# Substitutions in an antibody Fv against glutaredoxin

Target, glutaredoxin: MPKIEIYTTRICPYCLRAKALLSDKGVGFKEIDVNAGPDLRQEMMKRANGGYTVPQIFINEEHIGGCDDLYALERAGQLDGKLAV

Starting Fv, numbered sequentially along each chain: VH: EVQLVQSGAEVKKPGASVKVSCKASGYTFTSYLIHWVRQAPGQGLEWIGGILVAYGAAKYRQKFQGRVTMTADTSTSTVYMELSSLRSEDTAVYYCARAPWDEDDYSTDNAFDVWGQGTLVTVSS VL: DVQVTQSPSSLSASVGDRVTITCRSSQSQLDELFSYLLSWYLHKPGKAPQLLIYEASTRASGVPDRFSGSGSGTDFTLTISSLQPEDFATYYCMQRYDDYFTFGQGTKVEIK

In silico complex, binder last:
Amino acid sequence: MPKIEIYTTRICPYCLRAKALLSDKGVGFKEIDVNAGPDLRQEMMKRANGGYTVPQIFINEEHIGGCDDLYALERAGQLDGKLAV
Amino acid sequence: EVQLVQSGAEVKKPGASVKVSCKASGYTFTSYLIHWVRQAPGQGLEWIGGILVAYGAAKYRQKFQGRVTMTADTSTSTVYMELSSLRSEDTAVYYCARAPWDEDDYSTDNAFDVWGQGTLVTVSS
Amino acid sequence: DVQVTQSPSSLSASVGDRVTITCRSSQSQLDELFSYLLSWYLHKPGKAPQLLIYEASTRASGVPDRFSGSGSGTDFTLTISSLQPEDFATYYCMQRYDDYFTFGQGTKVEIK
Repeated sequence: MPKIEIYTTRICPYCLRAKALLSDKGVGFKEIDVNAGPDLRQEMMKRANGGYTVPQIFINEEHIGGCDDLYALERAGQLDGKLAV
Repeated sequence: EVQLVQSGAEVKKPGASVKVSCKASGYTFTSYLIHWVRQAPGQGLEWIGGILVAYGAAKYRQKFQGRVTMTADTSTSTVYMELSSLRSEDTAVYYCARAPWDEDDYSTDNAFDVWGQGTLVTVSS
Repeated sequence: DVQVTQSPSSLSASVGDRVTITCRSSQSQLDELFSYLLSWYLHKPGKAPQLLIYEASTRASGVPDRFSGSGSGTDFTLTISSLQPEDFATYYCMQRYDDYFTFGQGTKVEIK
């Protein structure tokens, strides 16, 4: 099972859309609400190499990017490969 | 009242670096992003990258990754863009522009509503 | 990488003409949820760009009402209902893609 982490906020249409794709792939994910702890905003931005919007998606510690990046991988037929391992 | 004022024109040789400043006034500096956009002669506008000044978090267009660094100094309300390994193709007018940041949604608007006056950077041998 | 294509690349028009410029994203799968992430700018030589329209259709403060934006999905339109002498310029759309932004190549509007 791949290790998937997604940084989100509670009201986030892009986050819902990204989670929908991952759910359609039958994979689980850890959701990290950036407002749930005092340092999670900066943690996300540092880990995402400067990415500042939500969602930010990590698959097996690899930074995938945001919702648009995730869907771009799917349209290119590359997302299934990222999820294997 | 809201203003972005940029540093003056620069002339550089290939291989050098340039650092352009953008000083903000008349608004809450930490509530906005600053983006950098350039226009080379005869070309369109090109987004280089942007920085969320409150956190110092920056994203760059892939073609500039590794050559550009954006930093912010909140004590002076100033953003800097440094472009290294300059080439003749980097000759352009460089603009800074602000965009609103929504800290509740972790999103930004597509509204670059205030722009600096531009800084001509000329790279010539 | 997202490409944004404007049409036409240039046009000539007379004062008083209705001018229409279109902007299309190369990723035609962008849906209506993301379409509001499109803005329009006016750029004249020697001046900074000026925001005209954001969120596809919202006019920026101080922009005359002859400028309007419309569209959804991947197809967007800027309309100038009655071209004025001060409106000859190059017009750019800009699309957001996550943390990234992409300008169209520009549309030069020239006075006939």

All structures and effects described here were computed predictions, not measurements.

## VL aspartate 98 to glutamine

Per the model, changing VL aspartate 98 to glutamine probably lowered affinity. In CDR-L3, Asp98 had hydrogen-bonded to the backbone of target Cys67, Asp68 and Asp69, despite the nearby negative charges. The glutamine design could not be placed reliably, suggesting that this backbone preferred a short carboxylate.

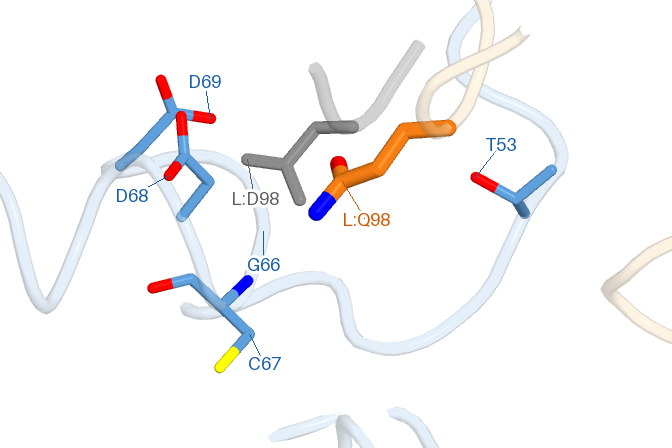
VL aspartate 98 (gray) to glutamine (orange), with target Thr53 and Gly66 through Asp69 in blue. In every panel, a dashed line is a polar contact in that particular model; the description keeps to bonds found in a majority of the models.

## VH serine 107 to threonine, VL glutamine 29 to leucine

When VH serine 107 was changed to threonine and VL glutamine 29 to leucine, predicted binding fell sharply. Ser107 in CDR-H3 had only grazed target Thr53, while Gln29 in CDR-L1 had rested against target Arg75. No dependable pose emerged, and neither substitution could be singled out.

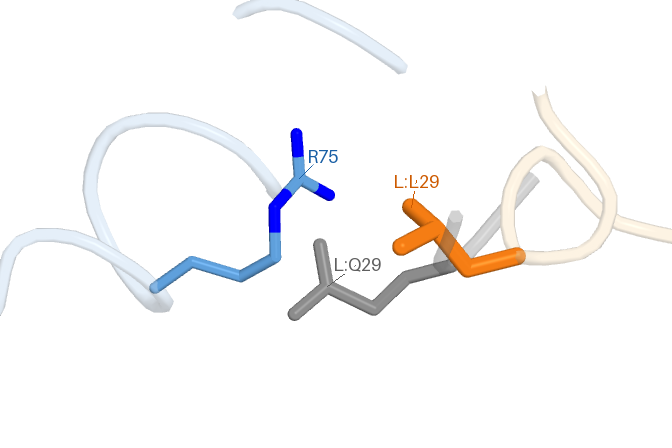
VL glutamine 29 to leucine, with target Arg75.

## VL glutamine 29 to leucine, VL tyrosine 36 to asparagine

Pairing VL glutamine 29 to leucine with VL tyrosine 36 to asparagine was of interest because it impaired predicted binding. Tyr36, also in CDR-L1, had made no consistent target contact, and the new pose was uncertain. Losing the polar glutamine beside target Arg75 may have hurt both Leu29 designs, but that substitution was never tested alone.

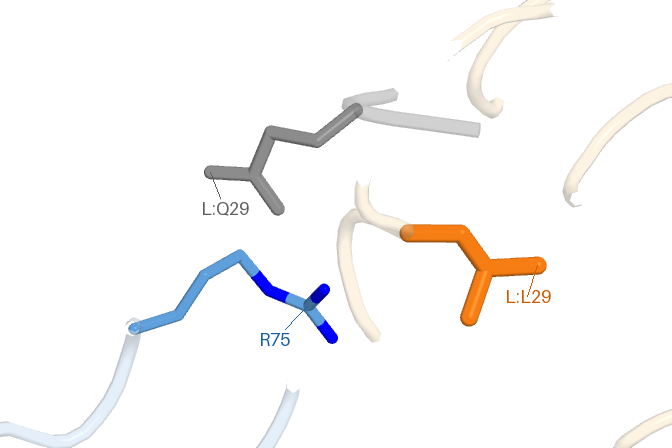
VL glutamine 29 to leucine, beside target Arg75.

## VH lysine 59 to leucine

According to the model, VH lysine 59 to leucine probably reduced affinity greatly. Lys59 in CDR-H2 had lain along target Gly50, Gly51 and Tyr52. With leucine the binding mode was unresolved, so this loop may have needed the reach or charge of lysine.

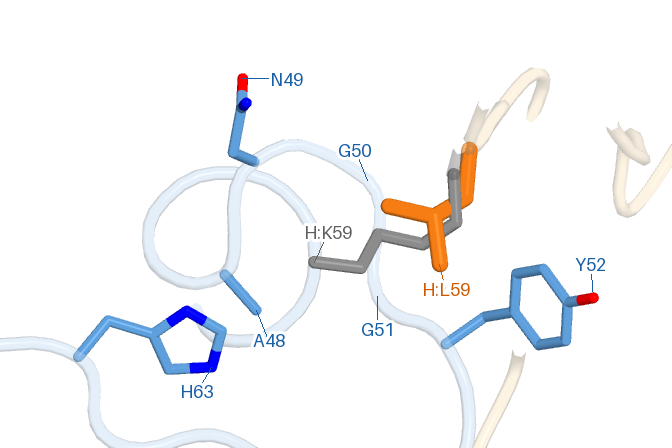
VH lysine 59 to leucine, with target Ala48 through Tyr52 and His63.

## VH alanine 58 to tyrosine

With VH alanine 58 changed to tyrosine, modelled binding went down. Ala58 in CDR-H2 had just brushed target Asn49 and Gly50. A bulky ring may have been hard to accommodate there, although no reliable pose was available to confirm this.

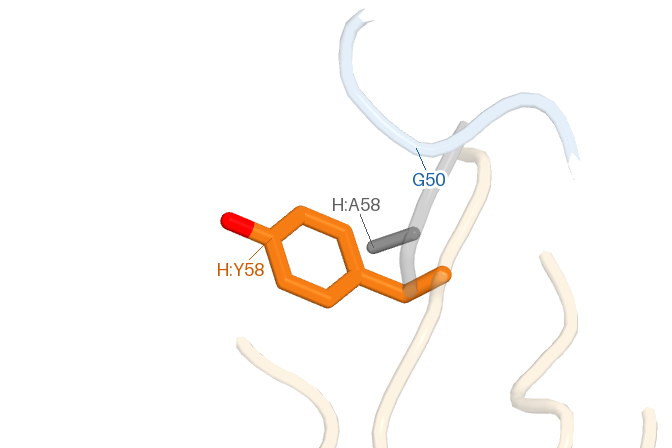
VH alanine 58 to tyrosine, with target Gly50.

## VL tyrosine 97 to phenylalanine

VL tyrosine 97 to phenylalanine merited a look because it weakened predicted binding. Tyr97 in CDR-L3 had leaned on target Asp68, and removing its hydroxyl left the complex poorly defined. A wholly nonpolar ring plausibly suited that acidic neighbour less well.

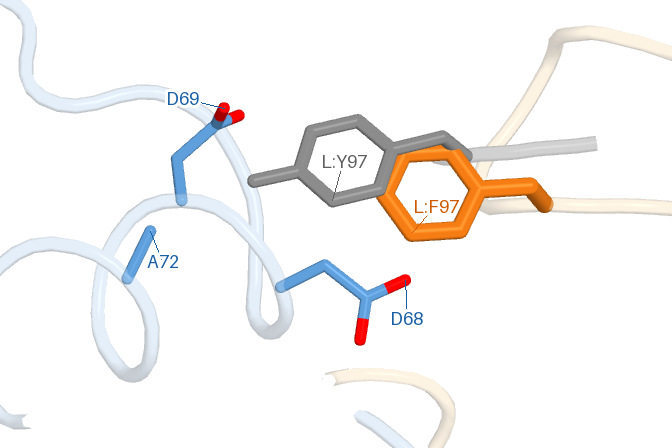
VL tyrosine 97 to phenylalanine, with target Asp68, Asp69 and Ala72.

## VH glycine 50 to tryptophan, VL leucine 37 to tryptophan

In the model, VH glycine 50 to tryptophan with VL leucine 37 to tryptophan probably lowered affinity substantially. Gly50 in CDR-H2 had lightly touched target Tyr52, and Leu37 in CDR-L1 had packed against target Tyr14. The design found no convincing placement, perhaps because one or both tryptophans crowded these tyrosines.

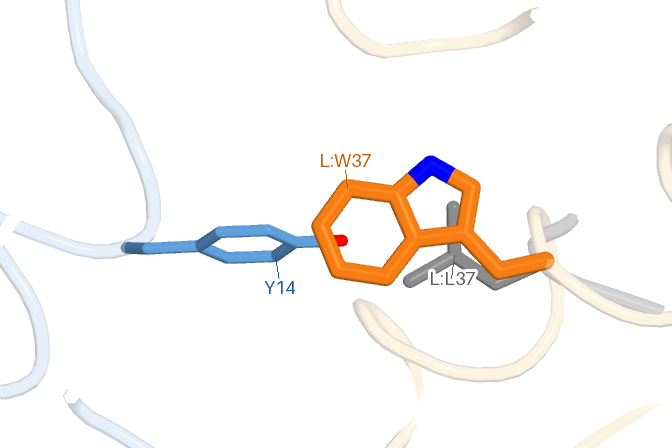
VL leucine 37 to tryptophan, laid onto the earlier design's pose, with target Tyr14.

## VL tyrosine 97 to glycine

When VL tyrosine 97 was changed to glycine, predicted binding went up, and this design became the baseline. Whereas tyrosine had contacted target Asp68, glycine only skimmed target Tyr14, and the pose shifted. VH Glu103 gained backbone hydrogen bonds with target Asn35 and Arg41, and VH Asp104 bonded backbone to backbone with target Ile11.

Salt bridges from VH Glu103 to target Arg41 and from VL Asp31 to target Arg17 were lost, as was the packing of VH Ala57 against target Met45. Removing the ring apparently gave the Fv room or flexibility to settle into a better overall fit.

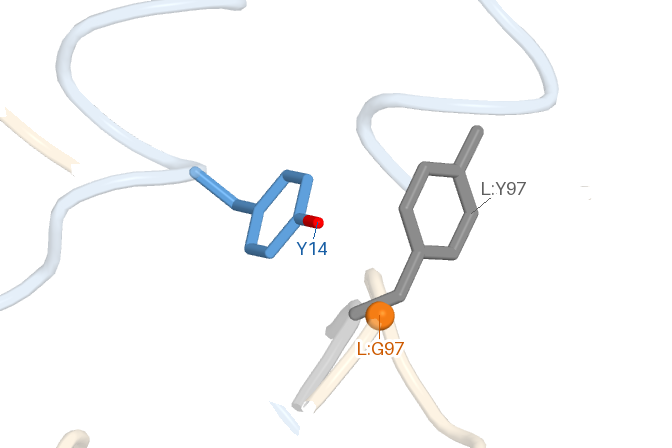
VL tyrosine 97 to glycine, with the earlier binder laid onto the variant's pose beside target Tyr14.

## VL threonine 58 to lysine

Per the model, VL threonine 58 to lysine probably did not alter affinity. Neither residue at this CDR-L2 position engaged the target consistently, which likely explained why the added charge mattered little. The substitution was not kept.

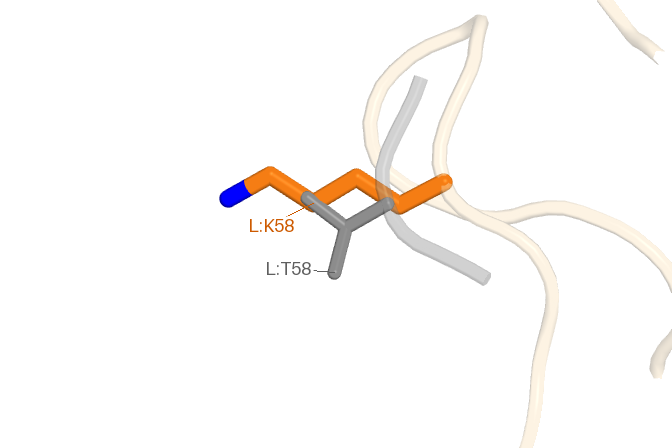
VL threonine 58 to lysine, with no target residue close enough to draw.

## VL arginine 96 to methionine

With VL arginine 96 changed to methionine, computed binding declined. This CDR-L3 position kept its backbone hydrogen bond to target Tyr14. VL Asp98 came close to target Asp69, while a similar acidic pairing between VH Asp104 and target Asp33 disappeared. The arginine may have helped offset negative charge around CDR-L3.

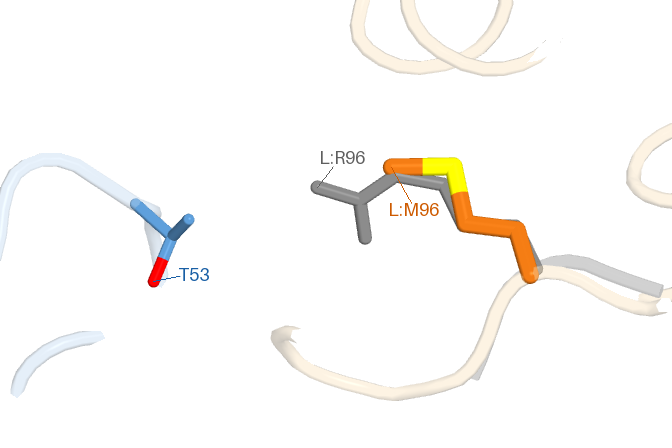
VL arginine 96 to methionine, with target Thr53.

## VL glycine 97 to aspartate

VL glycine 97 to aspartate was notable because it severely impaired predicted binding. Glycine had made only glancing contact with target Tyr14, and aspartate yielded no trustworthy pose. Added bulk, lost flexibility or repulsion from target Asp68 could each have contributed.

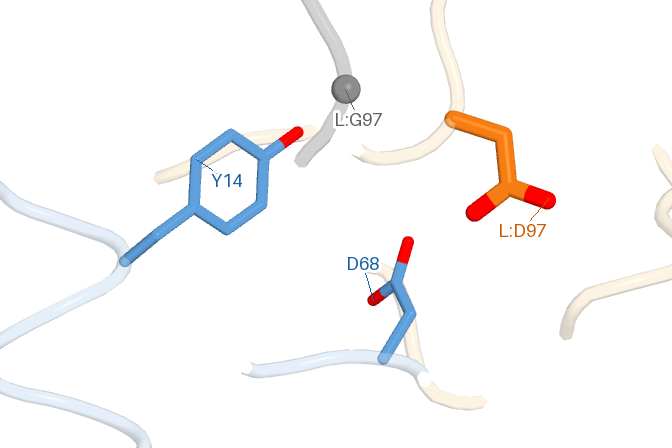
VL glycine 97 to aspartate, with target Tyr14 and Asp68.

## VH tyrosine 106 to isoleucine, VL glycine 97 to arginine

By the model's estimate, VH tyrosine 106 to isoleucine with VL glycine 97 to arginine probably cut affinity steeply. In the baseline, Tyr106 of CDR-H3 had nestled against target Cys12, Tyr14 and Val54 and shared a backbone hydrogen bond with Ile11. The new pose was unresolved. Losing that ring, filling the space at VL position 97, or both could have been responsible.

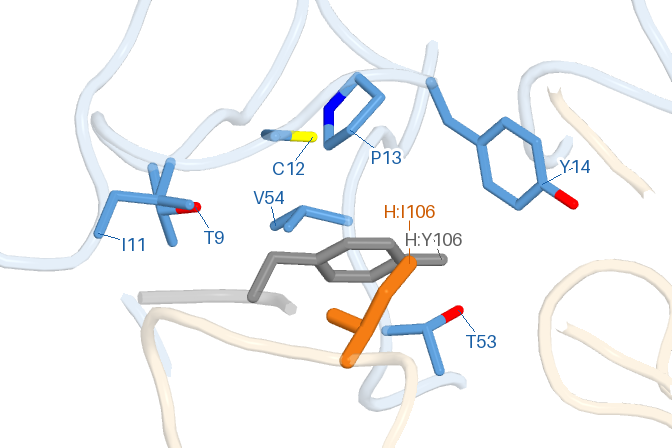
VH tyrosine 106 to isoleucine, with target residues including Ile11, Cys12, Tyr14 and Val54.

## VL glycine 97 to tyrosine, VL aspartate 99 to serine

When VL glycine 97 was returned to tyrosine and VL aspartate 99 changed to serine, predicted binding dropped far below the baseline. Asp99 in CDR-L3 had sat against target Thr53, and the design had no well-defined placement. This fitted a preference for glycine at position 97, although the serine's share was unknown.

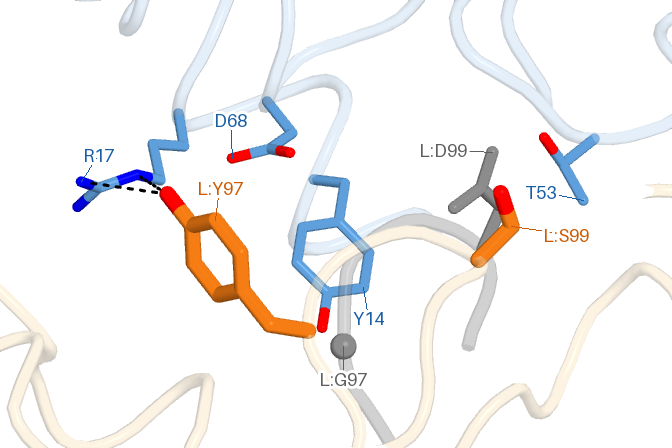
VL glycine 97 to tyrosine and VL aspartate 99 to serine, with target Tyr14, Arg17, Thr53 and Asp68.

## VH aspartate 105 to phenylalanine

VH aspartate 105 to phenylalanine was informative because it hardly moved predicted binding. Both residues at this CDR-H3 position packed against target Ile11. VH Tyr106 gained contact with target Pro13, and VH Asp104 no longer lay near the like-charged target Asp33, but both VH residues lost their backbone hydrogen bonds to Ile11. These changes may have cancelled out, and the baseline was retained.

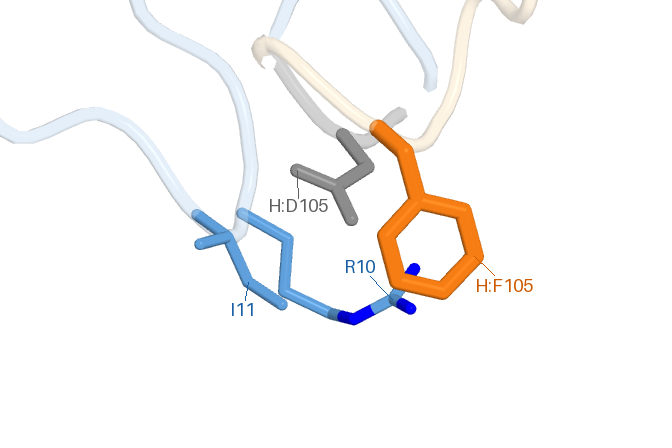
VH aspartate 105 to phenylalanine, with target Arg10 and Ile11.

## VH aspartate 105 to glycine

Per the model, VH aspartate 105 to glycine probably left affinity about the same. Glycine scarcely reached target Ile11, and the same backbone bonds and acidic pairing vanished as with phenylalanine. The position appeared tolerant of very different side chains, and the baseline stood.

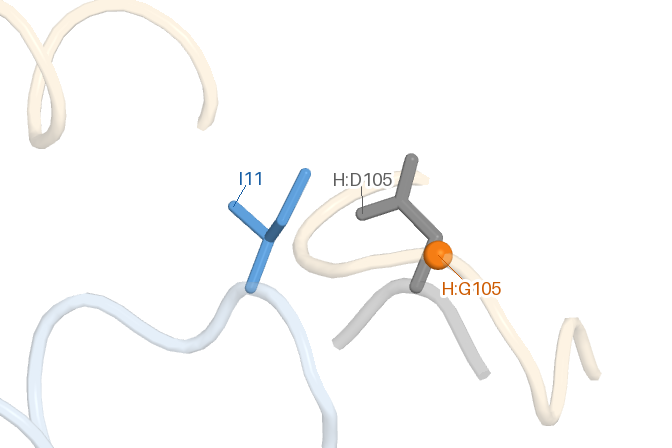
VH aspartate 105 to glycine, with target Ile11.

## VH lysine 59 to phenylalanine

With VH lysine 59 changed to phenylalanine, expected binding fell heavily. Lys59 had still contacted target Tyr52 in the baseline, whereas this design could not be positioned with confidence. As with leucine, hydrophobicity seemed a poor replacement for a long, flexible, charged side chain.

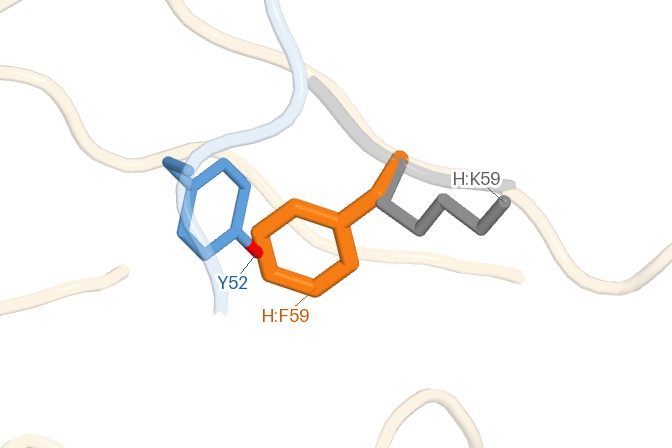
VH lysine 59 to phenylalanine, laid onto the earlier design's pose, with target Tyr52.

## VH aspartate 105 to methionine, VL leucine 38 to phenylalanine

VH aspartate 105 to methionine with VL leucine 38 to phenylalanine deserved attention because it improved predicted binding, making this design the baseline. Met105 gave up the aspartate's contact with target Ile11, and position 38 in CDR-L1 had no stable target contact before or after.

Elsewhere in CDR-L1, VL Ser28 gained a backbone hydrogen bond to target Arg17, and VL Leu33 and Tyr36 closed against target Ile11. VH Asp104 lost its hydrogen bonds to target Ile11 and Asn35, along with its proximity to Asp33. The benefit therefore seemed indirect and could not be assigned to either substitution.

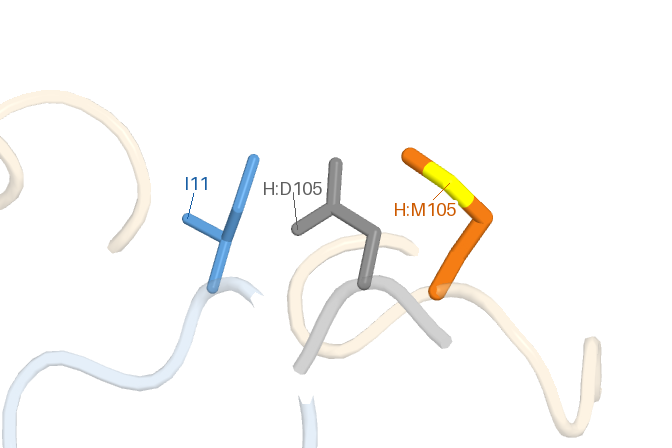
VH aspartate 105 to methionine, with target Ile11.

## VH aspartate 104 to glycine

According to the model, VH aspartate 104 to glycine probably made little difference to affinity. Both residues at this CDR-H3 position only grazed target Asn35, suggesting that the side chain contributed little in this baseline. The substitution was not carried forward.

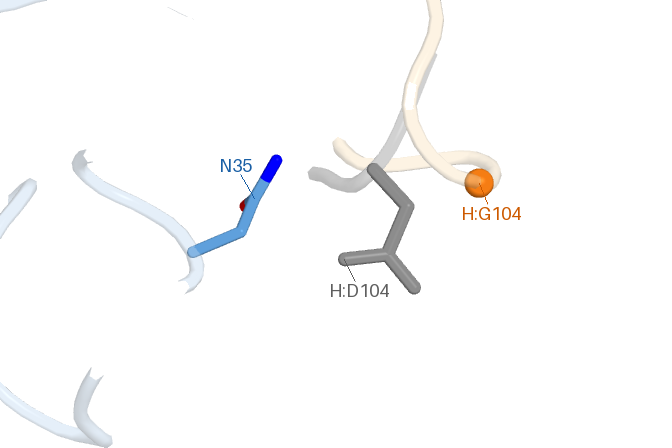
VH aspartate 104 to glycine, with target Asn35.

## The best design

The best design combined VL tyrosine 97 to glycine, VH aspartate 105 to methionine and VL leucine 38 to phenylalanine. It was predicted to bind far better than the starting Fv, with moderate confidence in its interface.

Final sequences: VH: EVQLVQSGAEVKKPGASVKVSCKASGYTFTSYLIHWVRQAPGQGLEWIGGILVAYGAAKYRQKFQGRVTMTADTSTSTVYMELSSLRSEDTAVYYCARAPWDEDMYSTDNAFDVWGQGTLVTVSS VL: DVQVTQSPSSLSASVGDRVTITCRSSQSQLDELFSYLFSWYLHKPGKAPQLLIYEASTRASGVPDRFSGSGSGTDFTLTISSLQPEDFATYYCMQRGDDYFTFGQGTKVEIK

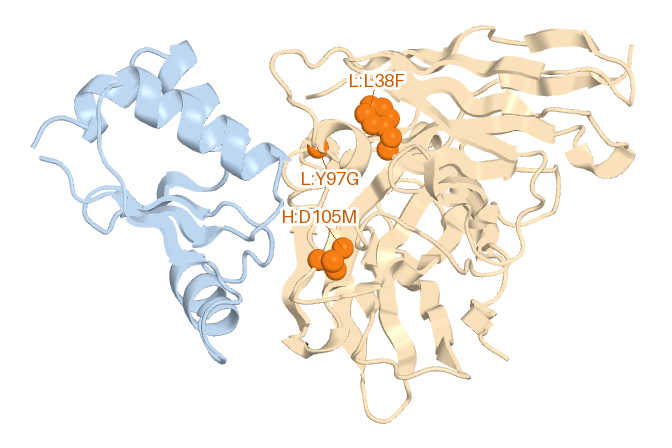
The whole final complex, with the target pale blue, the binder pale orange and side chains that differ from the start as orange spheres.

## What the predictions favored

The predictions favored a binder that engaged both target Tyr52 and Tyr14. Tyr52 was met by nonpolar VH Leu33, Leu52, Ala57 and Trp101, together with VH Lys59. Tyr14 drew hydrogen bonds from VL Gln27, Gln95 and the Arg96 backbone, while hydrophobic VL Leu33, Tyr36 and Leu37 covered the patch around target Ile11 and Pro13. VL Asp98 bonded to the backbone of target Cys67 and Asp68. Aromatic VH Tyr55 lay against target Gln42 and Met45, and VH Glu103 made backbone hydrogen bonds with target Asn35 and Arg41.

The clearest preferences were for glycine at VL 97, a short carboxylate at VL 98, and long, positively charged side chains at VH 59 and VL 96. VH 104, VH 105 and VL 58 tolerated the substitutions tried. The predictions disfavored hydrophobic replacements for VH Lys59 or VL Arg96, a ring at VH 58, and an aromatic or acidic residue at VL 97. Both gains came with contacts formed away from the substituted residues, suggesting that how the loops sat on this target mattered more than preserving individual salt bridges.